# Antibody Fv variants against the Lrp/AsnC ligand binding domain-containing protein (Hyphomicrobiales)

Target sequence: MNCVFVQLRCKPGQAYKVADKIYEREIASELYSTSGDYDLLMKLYIPEGEDIGKFINDNILDIEGISRSLTTLTFKAF

Starting antibody Fv, heavy chain (H:) and light chain (L:), each numbered sequentially along the chain shown: VH: EVKLQESGGGLVQPGGSMKLSCVASGFTFENYRMSWVRQSPEKGLEWVAEIHVGLLGYATHYAESVKGKFIISRDDSKSRLYLQMNSLRAEDTGIYYCVLKIFKYYYKAYWGQGTSVTVSS VL: DIQLTQSPAFMAASPGEKVTITCSVSSSVDKYPFHWYQQKSETSPKPWIYGPKYLASGVPVRFSGSGSGTSYSLTISSMEAEDAATYYCQQRYDGTWTFGGGTKLEIK

Predicted structure:
């Protein structure tokens, strides 16, 4: 499993709708509302052998209301 | 070490009311949606209700069979989930489980041991 | 509303037999997760297979899951006595959960 963080910027007024859809897909390990350039921070685990970019595109970024995303790969937890 | 423990079940007459409770520990309760699922010999497993986290306004969802009769609620300060059951009928008889789903490396679902509800004359 | 139909409702299998149980979903709900649970007598259900092909922690590799759209299956490659249980499929959709009616699997 690959641990990945995704930050999402949502269209005005859309953050809670986007968060609700993410919850329904049962893919996020953790999901937070954040301040700054992005509205949501998501932690998720992606199965070994999956194309991480394609996985995120197919399972998250097709949600209506997302305007930007930033994916951060991780290598090791301390 | 996630633990869920239901209580409050028992025998109740048709038309009566009952409130179930679930005490949770071993996780940050306020960060997770919580659900009730019931089981009977006739119907098997049947989802009852779900309540979201405070960030989503504690939004609730109900199975059609209990809508208008049951009220799910939570107290995050006490790590407790509740189910107020009103206008009970024989078809509401069953074992009621408090359920938590966690989506991590392995999908995990935690179920309590259940509390028995019997609606009978 | 989504309806799940499990087949068969009941079956028995000898040790070593291949077992297949199925779950049909009344309509395909893309991107929503599909799961299997195992339940033994006097215990609460345990997650068994998720999404729809990944084994839950501690599940023997003789179990497998497959399917997509409206047709899903759970397979045991070689039945063992400890596999006797009731198996439930479950689909989430639009804020609701739906379970199949269950398949009671017994050892011969």
């Amino acid at each position: 499993m690959n641990c990945v963080f995704v930050q999402l910027r949502c269209k005005p007024g859309q953050a809670y709708k986007v968060a609700d859809k993410i919850y329904e897909r049962e893919i996020a390990s953790e999901l937070y509302s954040t301040s700054g350039d992005y509205d949501l921070l998501m932690k998720l685990y992606i199965p070994e052998g999956e194309d991480i970019g394609k996985f995120i595109n197919d399972n998250i970024l097709d949600i209506e209301g997302i305007s930007r995303s930033l994916t951060t790969l991780t290598f090791k937890a301390f | 070490e996630v633990k869920l423990q239901e209580s409050g079940g028992g025998l109740v007459q048709p038309g009566g009311s009952m409130k179930l409770s679930c005490v949770a520990s071993g996780f940050t309760f306020e960060n997770y949606r919580m659900s009730w699922v019931r089981q009977s010999p006739e119907k098997g497993l049947e989802w009852v209700a779900e309540i979201h986290v405070g960030l989503l306004g504690y939004a609730t969802h109900y199975a059609e069979s209990v809508k208008g009769k049951f009220i799910i609620s939570r107290d995050d300060s006490k790590s407790r989930l509740y189910l107020q059951m009103n206008s009970l009928r024989a078809e509401d008889t069953g074992i009621y489980y408090c359920v938590l789903k966690i989506f991590k490396y392995y999908y995990k679902a935690y179920w309590g041991q259940g509390t028995s509800v019997t609606v009978s004359s | 509303d989504i309806q799940l139909t499990q087949s068969p409702a009941f079956m028995a299998a000898s040790p070593g037999e291949k077992v297949t149980i199925t779950c049909s979903v009344s309509s395909s709900v893309d991107k929503y997760p599909f799961h299997w649970y195992q339940q033994k007598s006097e215990t609460s259900p345990k997650p068994w297979i998720y999404g729809p092909k990944y084994l839950a922690s501690g599940v023997p590799v003789r179990f497998s899951g497959s399917g997509s759209g409206t047709s899903y299956s759970l397979t045991i490659s070689s039945m063992e006595a400890e596999d006797a249980a009731t198996y439930y499929c479950q689909q989430r959709y639009d804020g609701t959960w739906t379970f199949g009616g269950g398949t009671k699997l017994e050892i011969k």

Every structure and every effect on binding described here came from a prediction model; these are reasonable guesses, and nothing was measured.

## H:L55F / L:H35S

This variant paired a change in CDR-H2 with one in CDR-L1. Against the starting design, computed binding was essentially unchanged, so neither change was carried forward. H:Leu55 had only grazed the target's Tyr16, while H:Phe55 rested against Tyr16 and Ser33. On the light chain, L:His35 had hydrogen-bonded to the target's Glu26, and the shorter L:Ser35 made no steady contact. The larger aromatic ring may have offset the lost hydrogen bond, but the pair alone could not show that.

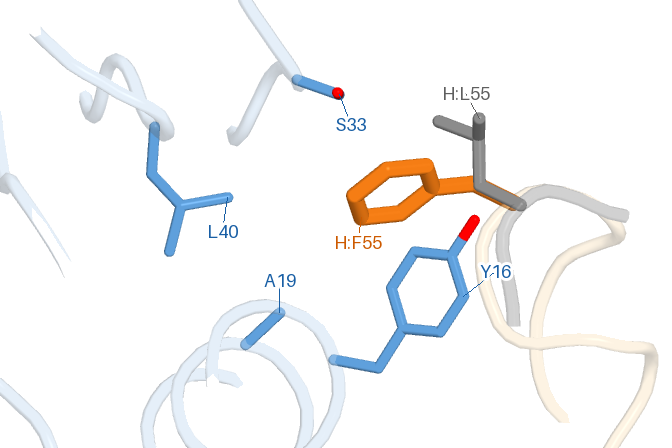
Close-up of H:L55F with the target's Tyr16, Ala19, Ser33 and Leu40; the old side chain is gray, the new one orange and the target's residues blue. Here and below, any dashes link polar atoms that lie close in one sampled model; the description keeps to bonds found in a majority of the models.

## H:R33F / L:P33M

Here the changes fell in CDR-H1 and CDR-L1. The variant was inferior by the score, and the starting design remained the running best. H:Arg33 had packed against the target's Tyr23 and used its side chain to hydrogen-bond to that residue's backbone. L:Pro33 had sat against Arg25 and Glu26. The model did not settle on a placement for the variant, so its new contacts cannot be read. A likely contributor is that phenylalanine has no polar group with which to replace arginine's hydrogen bond, though the proline change may have cost something too.

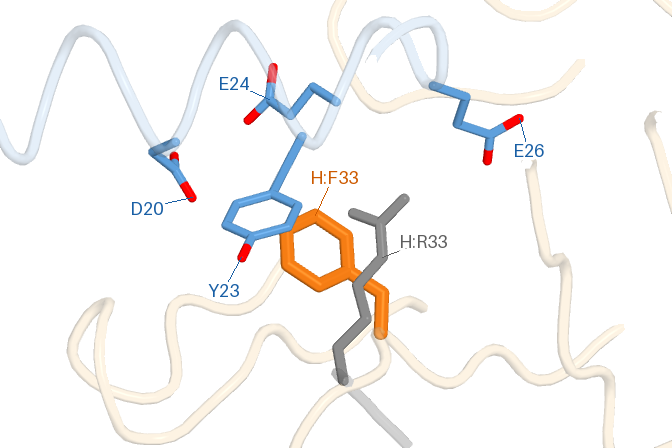
Close-up of H:R33F with the target's Asp20, Tyr23, Glu24 and Glu26.

## H:V53I / L:P33R

The CDR-H2 change added one carbon to a nonpolar side chain, while the CDR-L1 change put a long, positively charged one in place of proline. Together they were computed to be unfavorable, and both were dropped. H:Val53 had made only slight contact with the target's Tyr23; L:Pro33 had packed against Arg25 and Glu26. With no reliable placement for the variant, the contacts do not explain the result or show which change was responsible.

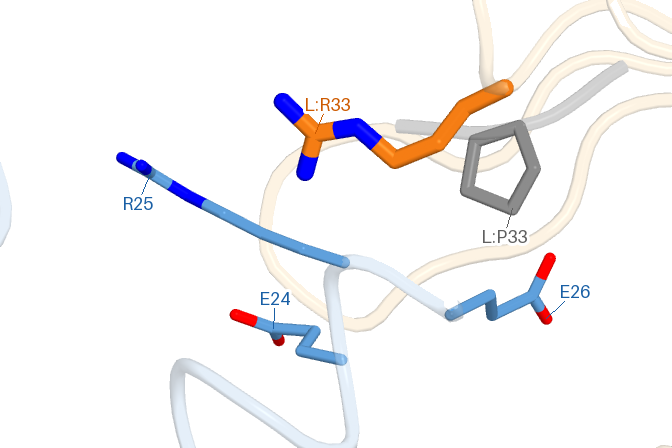
Close-up of L:P33R with the target's Glu24, Arg25 and Glu26.

## H:L55F

This variant tested the CDR-H2 change by itself. It was level with the running best by the score, and H:Leu55 was kept. As in the earlier pair, H:Phe55 exchanged a grazing touch on the target's Tyr16 for packing against Tyr16 and Ser33. The added aromatic surface was evidently worth little in the prediction. Because the pair with L:H35S had also come out level, losing the hydrogen bond from L:His35 to Glu26 probably cost little as well.

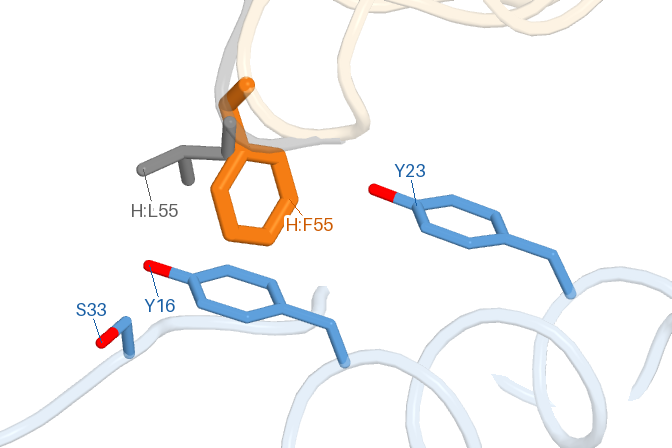
Close-up of H:L55F alone with the target's Tyr16, Tyr23 and Ser33.

## H:H52N / H:Y105P

Both changes were on the heavy chain, in CDR-H2 and CDR-H3. Computed binding neither rose nor fell appreciably, and the running best stood. H:His52 had barely reached the target's Asp20, whereas H:Asn52 formed a hydrogen bond to it. H:Tyr105 had packed on Met1; H:Pro105 packed on Tyr45 instead. Nearby, H:Leu56 gained contact with Ala19, and H:Lys104 formed a salt bridge with Glu30. The contact list looked richer, yet the score did not follow, and the contacts do not say why.

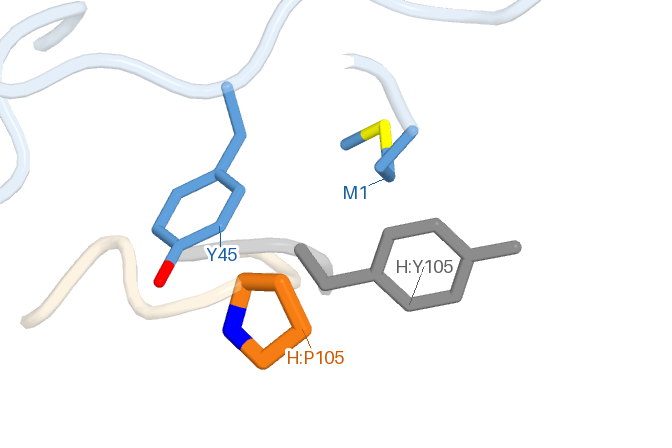
Close-up of H:Y105P with the target's Met1 and Tyr45.

## H:K104V / L:P33E

This variant removed a positive charge from CDR-H3 and added a negative one in CDR-L1. Computed binding went down by a large margin, so neither change was retained. H:Lys104 had packed against the target's Tyr45, and L:Pro33 against Arg25 and Glu26. The model gave no trustworthy placement of the variant. One possible cost is repulsion between L:Glu33 and the target's Glu26, but the two changes were not tested apart.

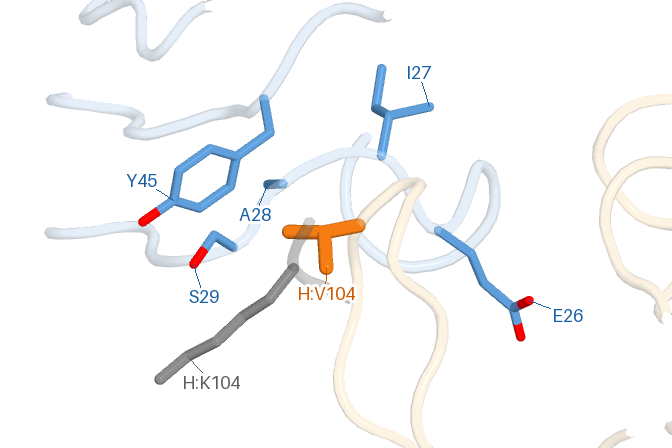
Close-up of H:K104V, laid onto the earlier design's pose, with the target's Glu26, Ile27, Ala28, Ser29 and Tyr45.

## H:L56I / H:K104Y

A CDR-H2 leucine became its branched isomer, and the CDR-H3 lysine became an aromatic residue. By the score there was no real difference, and the running best was left as it was. H:Leu56 had packed on the target's Tyr16 and Tyr23; H:Ile56 kept only Tyr16. H:Tyr104 merely brushed Tyr45, where H:Lys104 had packed. On the light chain, L:Lys31 picked up packing against Asp58. Isoleucine is as large and as nonpolar as leucine, which may be why the exchange was tolerated.

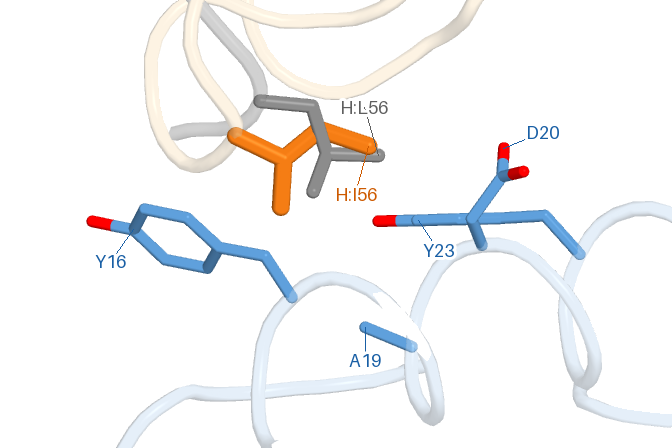
Close-up of H:L56I with the target's Tyr16, Ala19, Asp20 and Tyr23.

## H:F103M / L:P33N

The CDR-H3 change gave up an aromatic ring for a flexible nonpolar chain, and the CDR-L1 change replaced proline with a polar residue. This pair was inferior by the score and was not kept. H:Phe103 had packed against the target's Glu26, as had L:Pro33, which also touched Arg25. The variant's placement was uncertain, leaving no new contacts to compare. Loss of the flat aromatic face may have mattered, but the proline change is an equally open explanation.

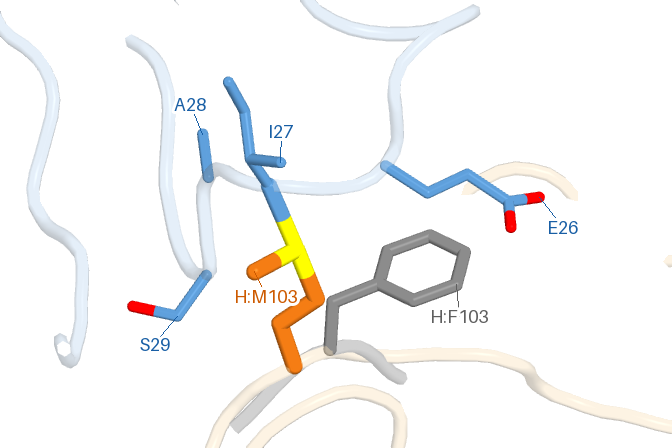
Close-up of H:F103M with the target's Glu26, Ile27, Ala28 and Ser29.

## H:H52Y / L:Y32Q

This variant added an aromatic residue in CDR-H2 and removed one from CDR-L1. It scored about the same as the running best, which did not change. H:Tyr52 grazed the target's Asp20 and Glu24, little more than H:His52 had done with Asp20. L:Tyr32 had hydrogen-bonded to Lys21 and packed on Glu24, while L:Gln32 only brushed Glu24. The light-chain contacts therefore shrank without a visible penalty, which suggests that they contributed modestly to the computed binding.

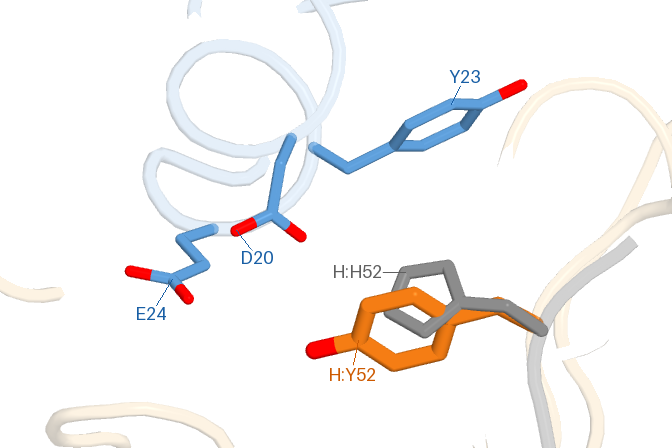
Close-up of H:H52Y with the target's Asp20, Tyr23 and Glu24.

## H:N31M / H:Y105E

A polar CDR-H1 residue became a longer, nonpolar one, and a CDR-H3 tyrosine became a glutamate. The pair was computed to be favorable, and both changes were carried forward in a new running best. H:Asn31 had barely touched the target's Tyr23. H:Met31 packed on Glu30 and Tyr32, and its backbone hydrogen-bonded to Tyr23. H:Glu105 kept the contact with Met1 and added Tyr45. H:Leu56 also reached Ala19, while L:Tyr32 lost its hydrogen bond to Lys21. Methionine's extra nonpolar surface probably helped against Tyr32, but the gain belongs to the pair.

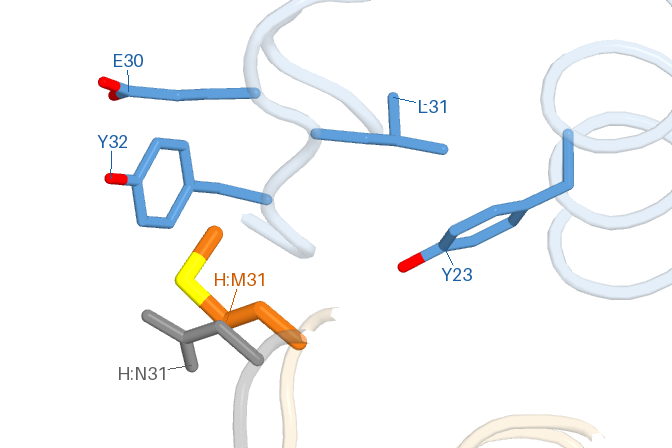
Close-up of H:N31M with the target's Tyr23, Glu30, Leu31 and Tyr32.

## L:P33L / L:R92L

Two light-chain positions, in CDR-L1 and CDR-L3, became leucine together. Computed binding dropped sharply relative to the new running best, and both changes were discarded. L:Arg92 had packed on the target's Glu24 and Glu26 and formed salt bridges with both; L:Pro33 had packed on Arg25 and Glu26. No dependable placement emerged for the variant. Leucine carries no charge with which to answer two glutamates, a probable part of the loss, although the share due to L:Pro33 is unknown.

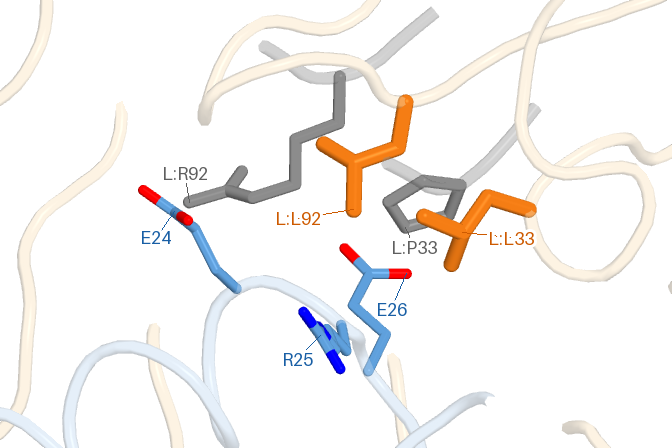
Close-up of L:R92L and L:P33L with the target's Glu24, Arg25 and Glu26.

## H:L56V / L:Y32F

One change shortened a nonpolar CDR-H2 side chain; the other removed the hydroxyl from a CDR-L1 tyrosine. The variant was inferior by the score, and the running best held. H:Leu56 had packed on the target's Tyr16, Ala19, Asp20 and Tyr23, but H:Val56 kept only Tyr23. L:Phe32 still packed on Glu24, as L:Tyr32 had. Elsewhere, H:Met31 lost its backbone hydrogen bond to Tyr23 and its packing on Glu30, and H:Arg33 lost a salt bridge with Glu24. L:Asp94 gained a salt bridge with Lys21 while remaining near the like-charged Glu24. Valine's smaller size plausibly accounts for the contacts lost at position 56, though the pair was not separated.

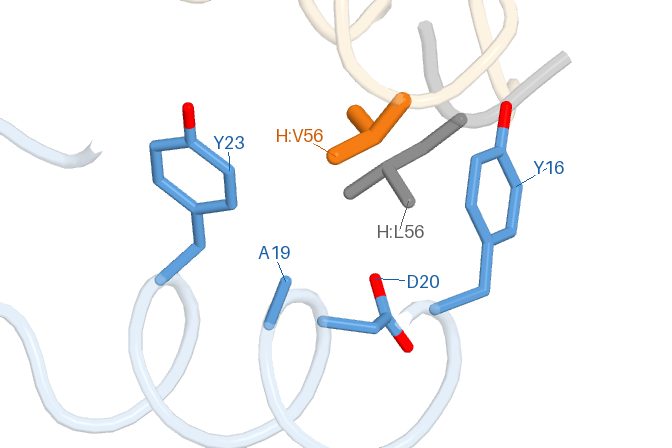
Close-up of H:L56V with the target's Tyr16, Ala19, Asp20 and Tyr23.

## H:K104D / L:P52D

Both changes introduced aspartate, one in CDR-H3 and one in CDR-L2. The variant was superior by the score and became the running best, with both changes carried forward. The contacts offer no explanation. H:Asp104 grazed the target's Ser29 and Tyr45 just as H:Lys104 had, and position L:52 made no steady contact before or after. Two interactions even disappeared: a backbone hydrogen bond from H:Phe103 to Ser29, and the packing of L:Arg92 on Glu24. Which aspartate helped, or whether both did, remains open.

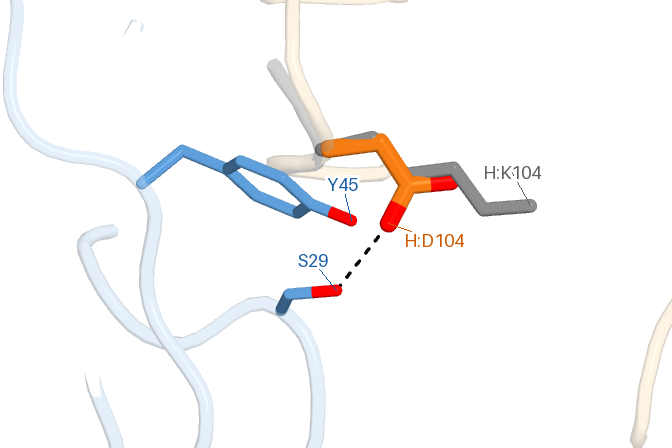
Close-up of H:K104D with the target's Ser29 and Tyr45.

## L:G95H

This single change gave a side chain to a bare glycine in CDR-L3. Computed binding went up, and L:His95 was carried forward into the running best. L:Gly95 had offered only a backbone hydrogen bond to the target's Glu24. L:His95 kept that bond, packed on Asp20 and Glu24, and hydrogen-bonded to Asp20. The likely reason is that histidine supplies a polar ring beside two acidic residues, where glycine had nothing to offer. With no other change present, the predicted gain can be assigned to this position.

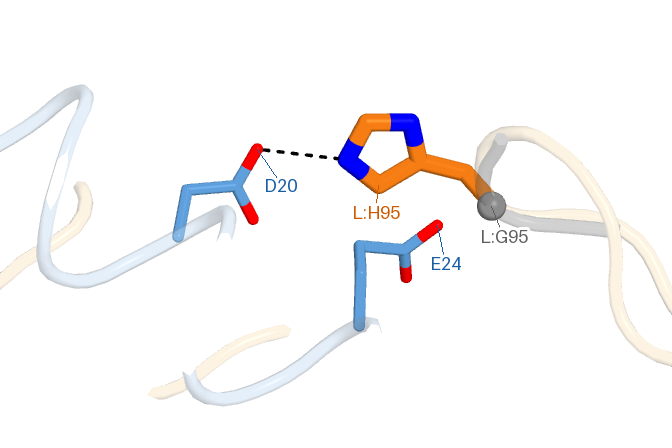
Close-up of L:G95H with the target's Asp20 and Glu24.

## H:K101Y

The last change tried exchanged a CDR-H3 lysine for tyrosine. It matched the running best by the score, so H:Lys101 stayed. H:Lys101 had packed on the target's Glu26 and formed a salt bridge with it, whereas H:Tyr101 barely met that residue. Losing a salt bridge without a computed penalty may mean that Glu26 was already well served by other binder residues, including L:Arg92.

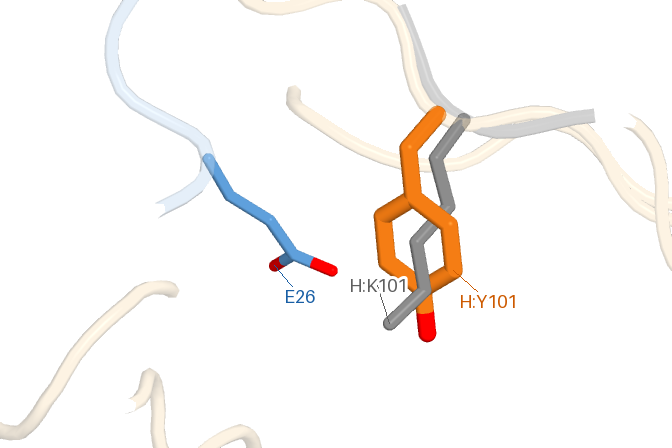
Close-up of H:K101Y with the target's Glu26.

## Overall best design

The overall best was the variant that added L:G95H. It carried H:N31M, H:K104D, H:Y105E, L:P52D and L:G95H, and its computed binding was far better than that of the starting design.

Final sequence: VH: EVKLQESGGGLVQPGGSMKLSCVASGFTFEMYRMSWVRQSPEKGLEWVAEIHVGLLGYATHYAESVKGKFIISRDDSKSRLYLQMNSLRAEDTGIYYCVLKIFDEYYKAYWGQGTSVTVSS VL: DIQLTQSPAFMAASPGEKVTITCSVSSSVDKYPFHWYQQKSETSPKPWIYGDKYLASGVPVRFSGSGSGTSYSLTISSMEAEDAATYYCQQRYDHTWTFGGGTKLEIK

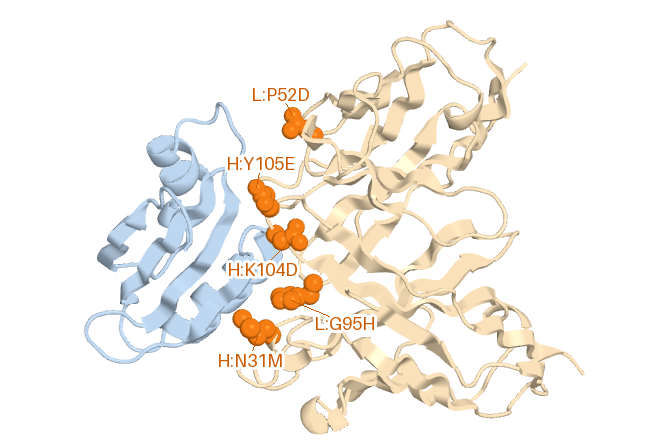
The whole final complex, with the target in pale blue, the binder in pale orange, and the side chains that differ from the start as orange spheres.

## What this target wants from a binder

The predictions favor a binder that meets the acidic stretch around Asp20, Glu24 and Glu26 with polar or positively charged side chains. The clearest case is L:95, where histidine alone improved on glycine. Arginine looks valuable at L:92 and H:33, but each was replaced only alongside L:Pro33, so its own worth is unproven. Not every charge counts equally: H:Lys101 gave up its salt bridge with Glu26 at no computed cost.

Around Tyr16, Ala19 and Tyr23, a nonpolar side chain of leucine's size at H:56 is favored. Isoleucine was tolerated in one pair, and valine appeared in a poorer one. Methionine at H:31 suits the neighborhood of Tyr23, Glu30 and Tyr32, with glutamate at H:105 as its untested partner in the gain. Aspartate at H:104 and L:52 came with an improvement that the contacts do not explain.

The main thing to avoid is disturbing L:Pro33. Methionine, arginine, glutamate, asparagine and leucine there all accompanied losses, always with a second change. Keeping H:Phe103 is also prudent, on thinner evidence. Extra contacts alone are a poor guide: H:L55F added packing and gained nothing.